Client: My target is cardiac myosin-binding protein C, with this sequence: MHHHHHHSSMDDPIGLFVMRPQDGEVTVGGSITFSARVAGASLLKPPVVKWFKGKWVDLSSKVGQHLQLHDSYDRASKVYLFELHITDAQPAFTGGYRCEVSTKDKFDCSNFNLTVHEAM

The starting minibinder, 90 residues long, is: MRRRVRLRAGESRRVRFRKRDGRIVEVYLHLVKDDDDLILYIFLDMPDRVHRYIVRVRDDGRTYRRYLQGIRVFIRPLRDDEADVELEPA

Backbone model:
Amino acid sequence: MHHHHHHSSMDDPIGLFVMRPQDGEVTVGGSITFSARVAGASLLKPPVVKWFKGKWVDLSSKVGQHLQLHDSYDRASKVYLFELHITDAQPAFTGGYRCEVSTKDKFDCSNFNLTVHEAM
Amino acid sequence: MRRRVRLRAGESRRVRFRKRDGRIVEVYLHLVKDDDDLILYIFLDMPDRVHRYIVRVRDDGRTYRRYLQGIRVFIRPLRDDEADVELEPA
Repeated sequence: MHHHHHHSSMDDPIGLFVMRPQDGEVTVGGSITFSARVAGASLLKPPVVKWFKGKWVDLSSKVGQHLQLHDSYDRASKVYLFELHITDAQPAFTGGYRCEVSTKDKFDCSNFNLTVHEAM
Repeated sequence: MRRRVRLRAGESRRVRFRKRDGRIVEVYLHLVKDDDDLILYIFLDMPDRVHRYIVRVRDDGRTYRRYLQGIRVFIRPLRDDEADVELEPA
């Protein structure tokens, strides 16, 4: 029978993330990395990741001196790792961020916050 | 050992590269023009892990450097739609 259950009750996450990015804090000038992991064992193609600041700013357009993106896939565990690296952090980087992940059939997102503190 | 590749915007190149430890990495490079910038996508296909890096560069006379998985990558924009990419064992 089926209903499937894959299970998926309300208790099971139906989403794509095995690990969601967590809120972070860094001092001005410092560096921090946000990470997300997605299980790839059942996927035929790599999932697509996008990182945003606020609602609309796609961070791929901001790759440069202060921001880098790095993805990887571990063949043994079959897990995708998506990283957002921020360096030489500035106070203006404080705010809300979002990681979006999509596959052929599914979409998921995770919000997180960065706080950049002034030096003491 | 050292490899040099010239790419125009829109081009992709595949390079087999031998690292210092003797391991072979399949390196895929794709160059894209984005307004005044060039974006180089670098894929490193290794037996244990595949990596993707994105490097944004501008034709400003500089050579951009990255150290990726035991490979030194030098990127020299030549024109607004062309760049030299050099790979060297780290």

How does it sit?

Consultant: Every structure and outcome here is a computational prediction, not an experimental measurement. The binder's fifth strand pairs with a target strand, binder Val50 and Arg52 making backbone hydrogen bonds to target Tyr73 and Asp71. Binder Arg49 and Arg52 form salt bridges with target Asp74 and Asp71, while binder His51 and Tyr53 hydrogen-bond to target His70. At one end, binder residues 45 to 48 engage target Arg75. At the other, binder Ile54 rests on target Leu69, and binder Arg56 reaches target Ser60, Ser61 and Val63.

Client: For the first round, what's the likely effect of D45P/P47L/R49N?

Consultant: Likely a large loss in binding, with no reliable placement on the target. The binder gives up the charges that pair with target Arg75 and Asp74, and proline may distort its fourth strand. The starting design remains the incumbent, our best so far.

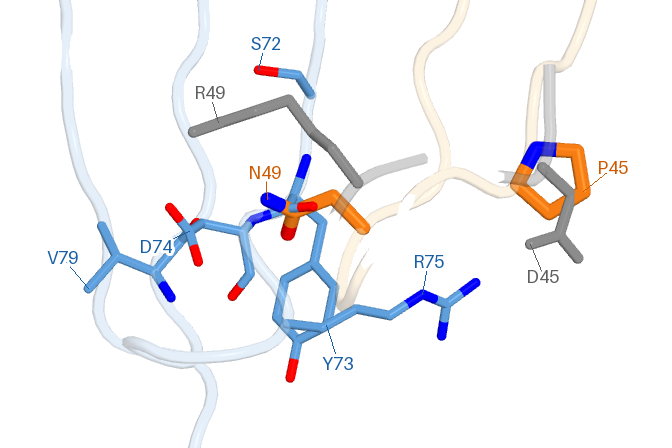
R49N and D45P overlaid on the earlier pose near target Asp74 and Arg75, with old side chains gray, new ones orange and target residues blue. These views use one predicted model apiece and draw its polar contacts as dashes; the discussion ignores those that don't recur across predictions.

Client: Predict the consequence of M46F/R52E/R56W for target engagement.

Consultant: Probably much weaker engagement, and the pose becomes uncertain. Binder Glu52 would bring a negative charge toward target Asp71, and Trp56 is unlikely to reproduce arginine's bonds to the backbone of target Ser60 and Val63.

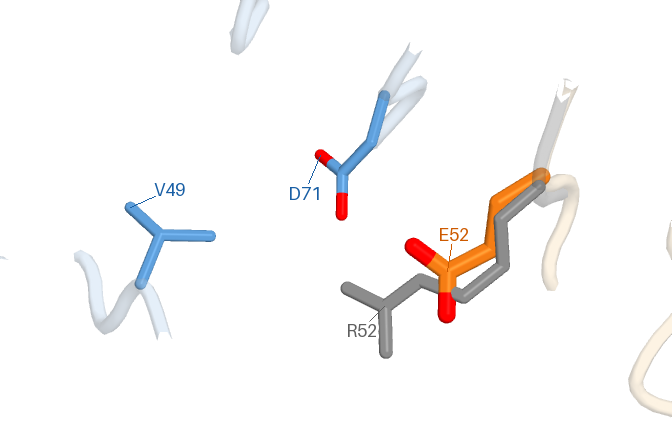
R52E overlaid on the earlier pose beside target Val49 and Asp71.

Client: Is I24E/V27A predicted to bind more strongly?

Consultant: No, it appears to bind far more weakly and finds no dependable pose. Neither residue, both in the binder's third strand, has a lasting target contact, so contacts don't explain this. Losing hydrophobic bulk may unsettle the fold.

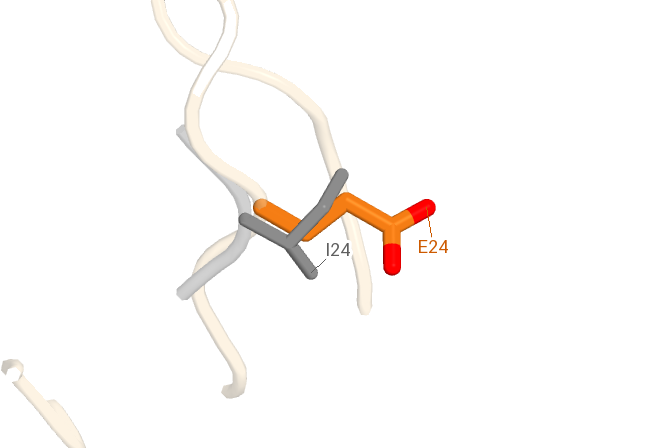
I24E overlaid on the earlier pose, with no target residue close enough to show.

Client: Is R49M/R52H a poorer binder than the incumbent?

Consultant: Yes, much poorer by prediction, with no clear docking. Methionine is neutral and histidine mostly so, which suggests the pairing strand misses its salt bridges to target Asp74 and Asp71.

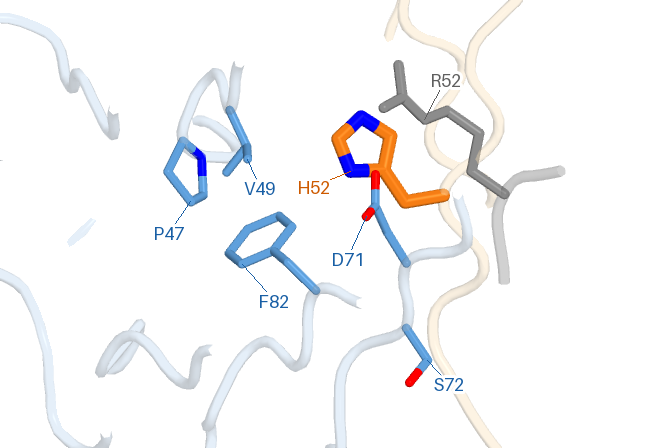
R52H near target Val49, Asp71 and Ser72.

Client: Does E26L/K33R/I75V render the binder less effective?

Consultant: No, it is predicted to be more effective, and becomes the incumbent. These positions, in the binder's third and seventh strands, make no sustained target contact before or after. Binder Arg56 even loses its bond to target Val63, so the benefit may lie within the fold.

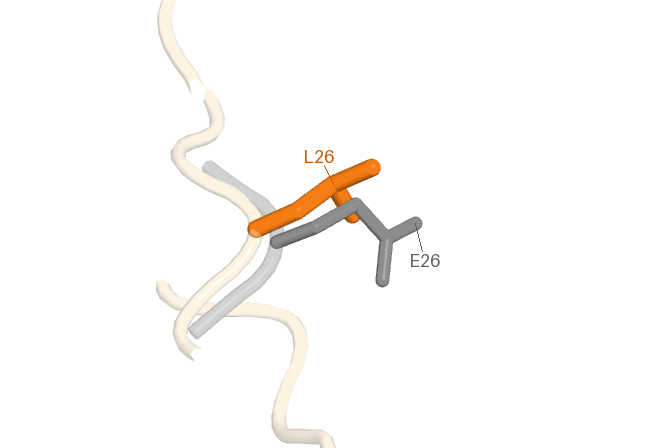
E26L, with no target residue within drawing range.

Client: My colleague thinks D48K/R66K binds more poorly than the incumbent. Is that true?

Consultant: Yes, the prediction is far poorer. In the incumbent, Arg66 on the sixth strand hydrogen-bonds to target Gln68, which the shorter lysine only grazes. Binder Lys48 keeps the backbone bond to target Arg75, but may repel its positive side chain.

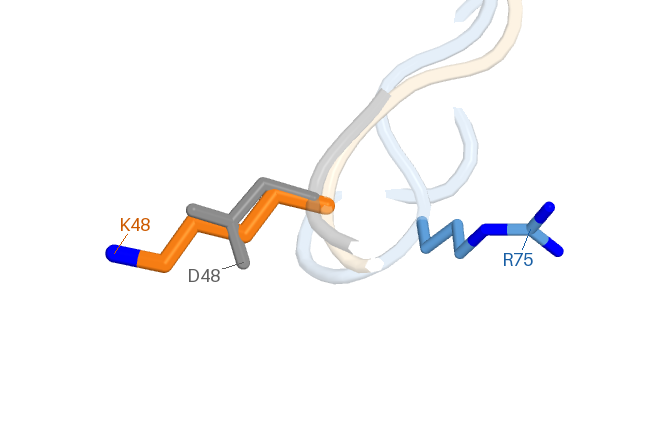
D48K beside target Arg75.

Client: What's the likely effect of R49G/Y53L/R56Q?

Consultant: Likely a large loss, leaving the placement unresolved. Binder Gly49 has no side chain for target Asp74, Leu53 has no hydroxyl for target His70, and Gln56 may fall short of target Ser60. Glycine also tends to weaken strands.

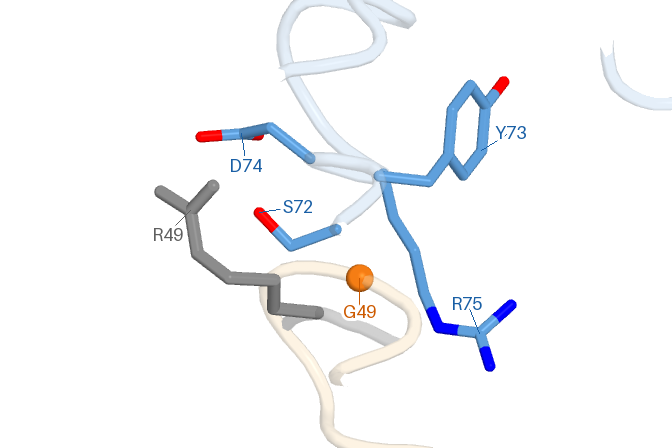
R49G overlaid on the earlier pose near target Ser72 and Asp74.

Client: Predict how Y53Q/R56V affects engagement.

Consultant: Probably much weaker engagement, without a trustworthy pose. Binder Gln53 is polar but lacks the ring that lies against target His70. Val56 has no side-chain donor for the backbone of target Ser60.

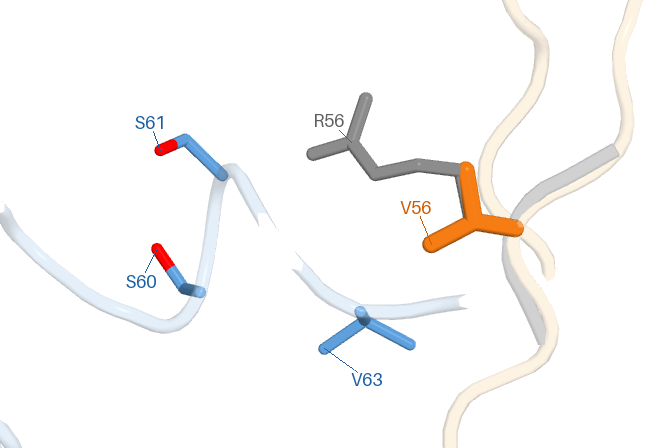
R56V overlaid on the earlier pose near target Ser60, Ser61 and Val63.

Client: Is D48E/R52Q/R66E predicted to bind more strongly?

Consultant: No, it appears far weaker, and the model cannot place it reliably. Binder residue 48 stays acidic near target Arg75, but the arginines serving target Asp71 and Gln68 are gone. The charge shift may suit this aspartate-bearing strand poorly.

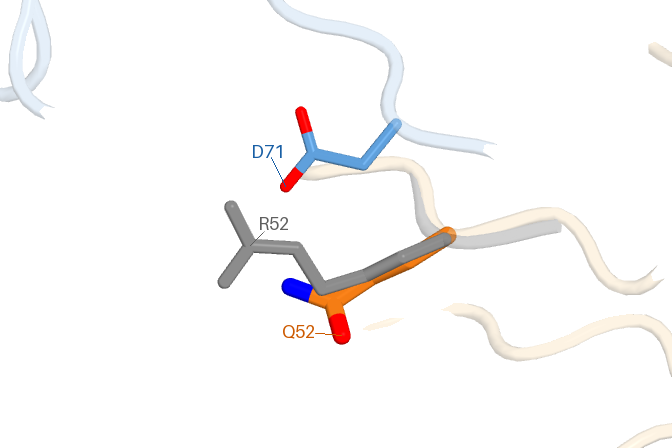
R52Q beside target Asp71.

Client: Is Y53N/R66S a poorer binder than the incumbent?

Consultant: Yes, it is expected to be much poorer, with its position in doubt. Both new side chains can hydrogen-bond, but are probably too short to replace binder Tyr53 against target His70 and binder Arg66 against target Gln68.

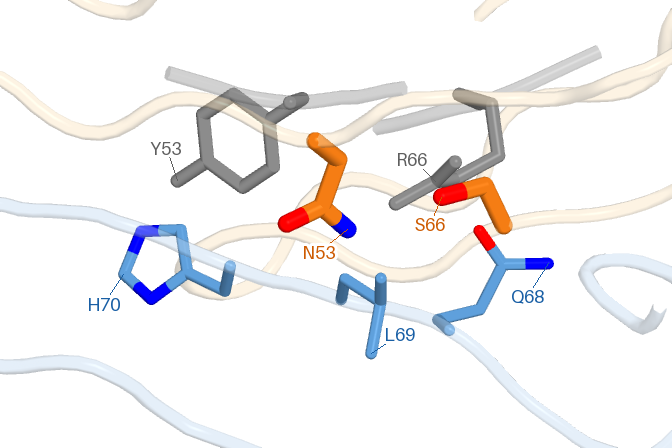
Y53N and R66S near target Gln68, Leu69 and His70.

Client: Does R52M/R66K make the binder less effective?

Consultant: Yes, far less in the model, which settles on no firm pose. Binder Met52 keeps much of arginine's length but not the charge for target Asp71. Lys66 keeps the charge but lacks the forked tip that can bond with target Gln68.

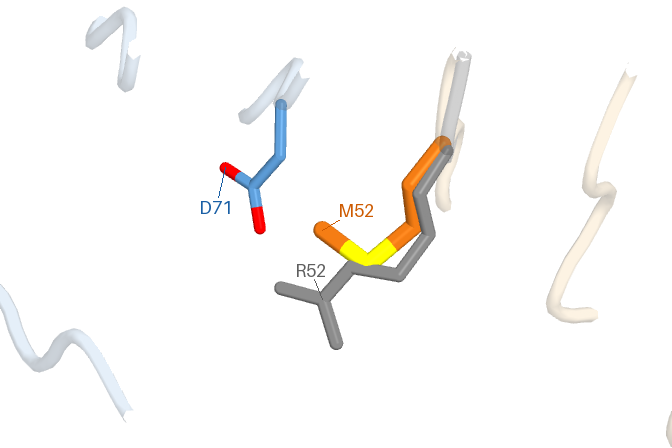
R52M overlaid on the earlier pose beside target Asp71.

Client: My colleague expects L31Y/I39V to bind more poorly than the incumbent. Your opinion?

Consultant: No, it is predicted to bind more strongly, and is the new incumbent, retaining E26L/K33R/I75V. Neither position, in the binder's third and fourth strands, holds a target contact before or after. However, binder Arg58, in a loop, gains hydrogen bonds to the backbone of target Ser61 and Val63. Altered packing may reposition that loop, though neither edit can be credited alone.

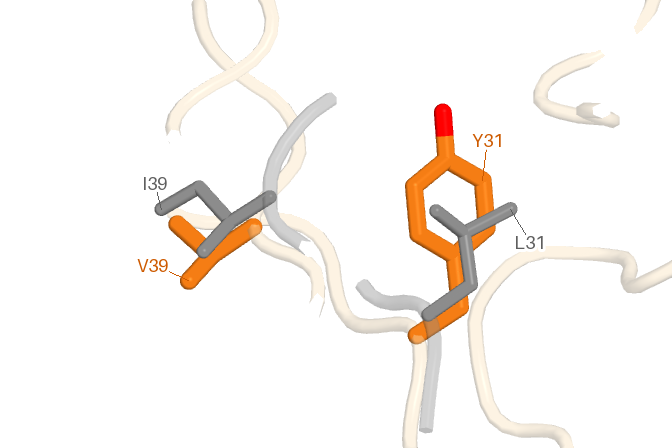
L31Y and I39V, with no target residue near enough to draw.

Client: What's the likely effect of R49N/V50W/R66D?

Consultant: Likely a loss in binding. Binder Trp50 keeps the backbone bond to target Tyr73 and adds packing against target residues including Pro46 and Tyr80, while binder Arg56 regains its bond to target Val63. But binder Asn49 only brushes target Asp74, Asp66 leaves target Gln68, Arg58 loses its bonds, and Arg52 no longer nestles against target Asp71. The added bulk apparently fails to compensate.

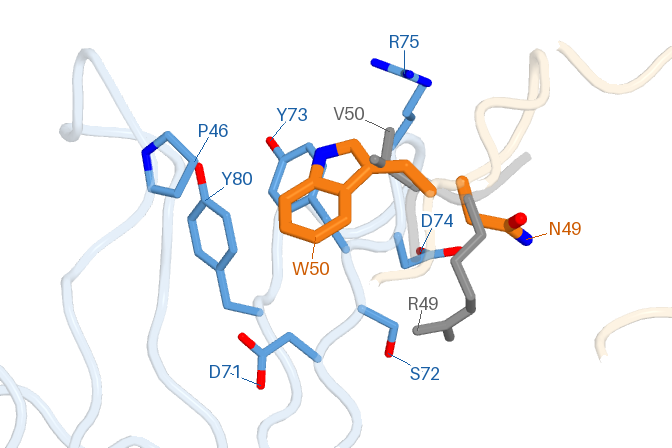
V50W and R49N near target Pro46, Tyr73, Asp74 and Tyr80.

Client: Predict the consequence of D45N/P47F/D48T.

Consultant: Probably no real change in engagement, so the incumbent stays. Binder Asn45 loses the salt bridge to target Arg75, Met46 its bond to that residue, and Arg49 its bond to target Ser72. Binder Phe47 and Thr48 still hold target Arg75 through backbone bonds, which may explain the tolerance.

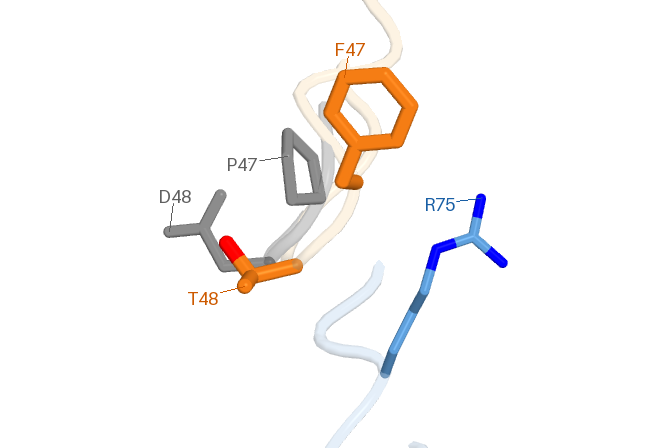
D48T and P47F beside target Arg75.

Client: Is V50T/R58H predicted to bind more strongly?

Consultant: No, it appears to bind more weakly. Binder Thr50 preserves the backbone pairing with target Tyr73, but His58 loses the bonds to target Ser61 and Val63, plausibly for lack of reach. Binder Arg49 also lets go of target Ser72.

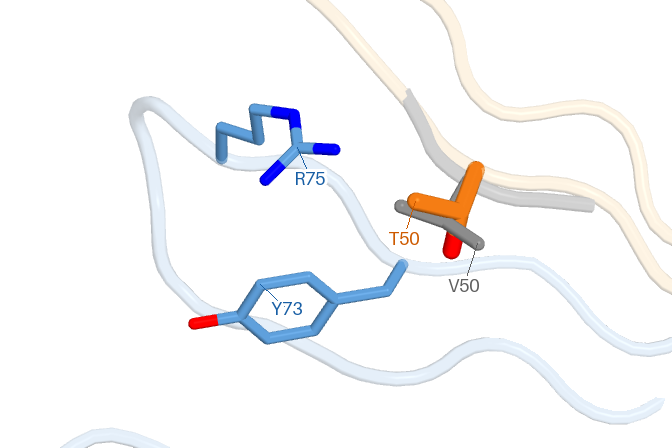
V50T near target Tyr73 and Arg75.

Client: Is H51F/R52L a poorer binder than the incumbent?

Consultant: Yes, much poorer by prediction, with no convincing fit. Binder Phe51 keeps a ring but cannot form histidine's hydrogen bond to target His70, and Leu52 cannot form a salt bridge with target Asp71. This polar stretch seems to need polar partners.

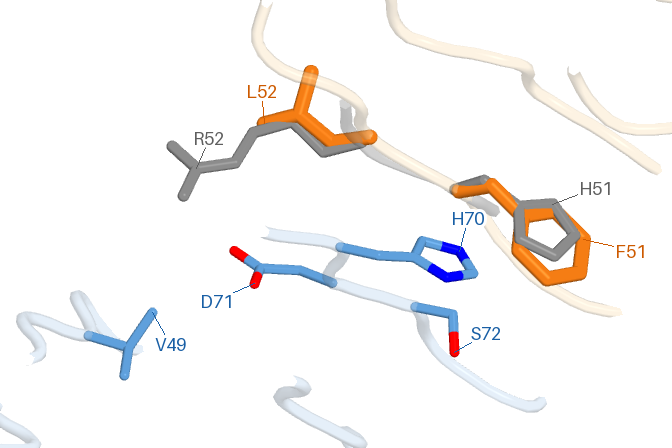
R52L and H51F overlaid on the earlier pose near target His70, Asp71 and Ser72.

Client: Does D48E/R49L/R58V render the binder less effective?

Consultant: Yes, it is predicted to be far less effective, and its docking is uncertain. Binder Glu48 conserves the charge near target Arg75, but Leu49 and Val58 cannot supply arginine's bonds to target Ser72 and Asp74, or to target Ser61 and Val63. Both ends of the interface probably suffer.

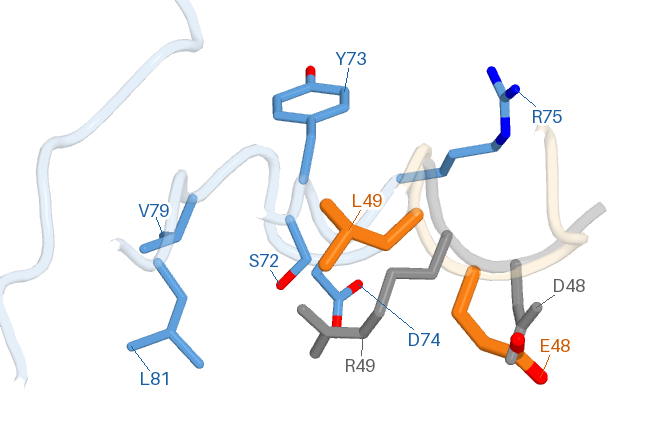
R49L and D48E overlaid on the earlier pose near target Ser72, Asp74 and Arg75.

Client: My colleague suspects D48E/R66Q/Q69M binds more poorly than the incumbent. Do you agree?

Consultant: Yes, the model sides with your colleague. Binder Glu48 retains the backbone bond to target Arg75, but Gln66 only skims target Gln68, and Met69, in a loop, loses a faint contact with target His70. The missing Arg66 hydrogen bond is a plausible cause.

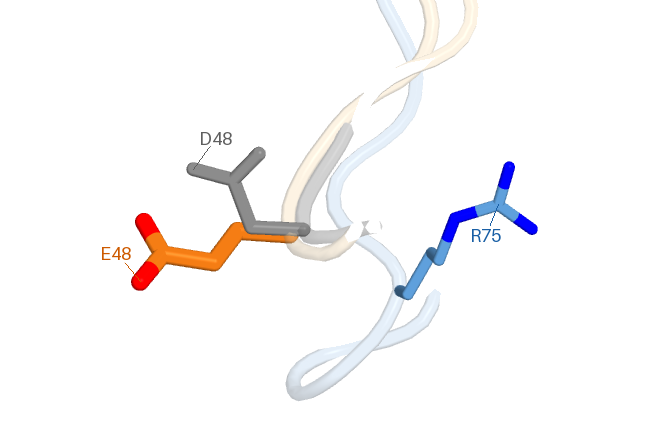
D48E beside target Arg75.

Client: What's the likely effect of R49L/H51F/Y53N?

Consultant: Likely a large loss, with no credible pose. These alternating residues share one face of the binder's pairing strand. The edits remove the charge for target Asp74 and replace the side chains that bond to target His70, probably leaving that face poorly matched.

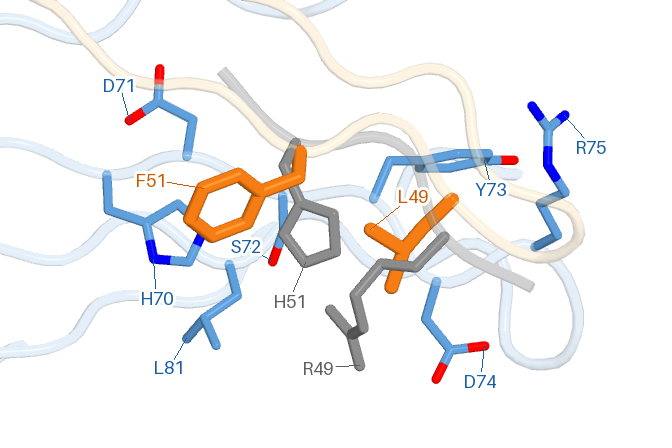
R49L and H51F overlaid on the earlier pose near target His70, Ser72 and Asp74.

Client: Which design comes out best overall?

Consultant: The one carrying E26L/L31Y/K33R/I39V/I75V. It is predicted to bind far better than the start, with a confidently modelled interface. Its sequence is: MRRRVRLRAGESRRVRFRKRDGRIVLVYLHYVRDDDDLVLYIFLDMPDRVHRYIVRVRDDGRTYRRYLQGIRVFVRPLRDDEADVELEPA

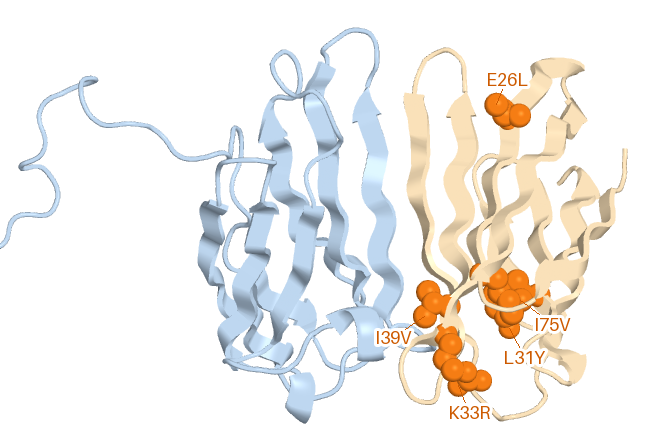
The final complex, with the target pale blue, the binder pale orange and side chains that differ from the start as orange spheres.

Client: So what does this target want from a binder?

Consultant: The predictions favor a strand that pairs with target Asp71 and Tyr73 and presents charged and polar side chains. Binder Arg49 and Arg52 complement target Asp74 and Asp71, while binder His51 and Tyr53 offer hydrogen-bonding rings to target His70. Further out, long hydrogen-bond donors are preferred: binder Arg56 and Arg58 for the backbone around target Ser60 to Val63, and binder Arg66 for target Gln68.

Binder positions 45, 47 and 48 look more forgiving while backbone bonds to target Arg75 persist, though a positive charge at 48 is suspect. The predictions discourage shortening or neutralizing the interface arginines, swapping the polar rings for nonpolar or smaller residues, and stripping hydrophobic bulk from binder Ile24 and Val27. Every round combines edits, so these individual preferences are inferences. The predicted gains come from changes outside the contact surface that leave its side chains in place.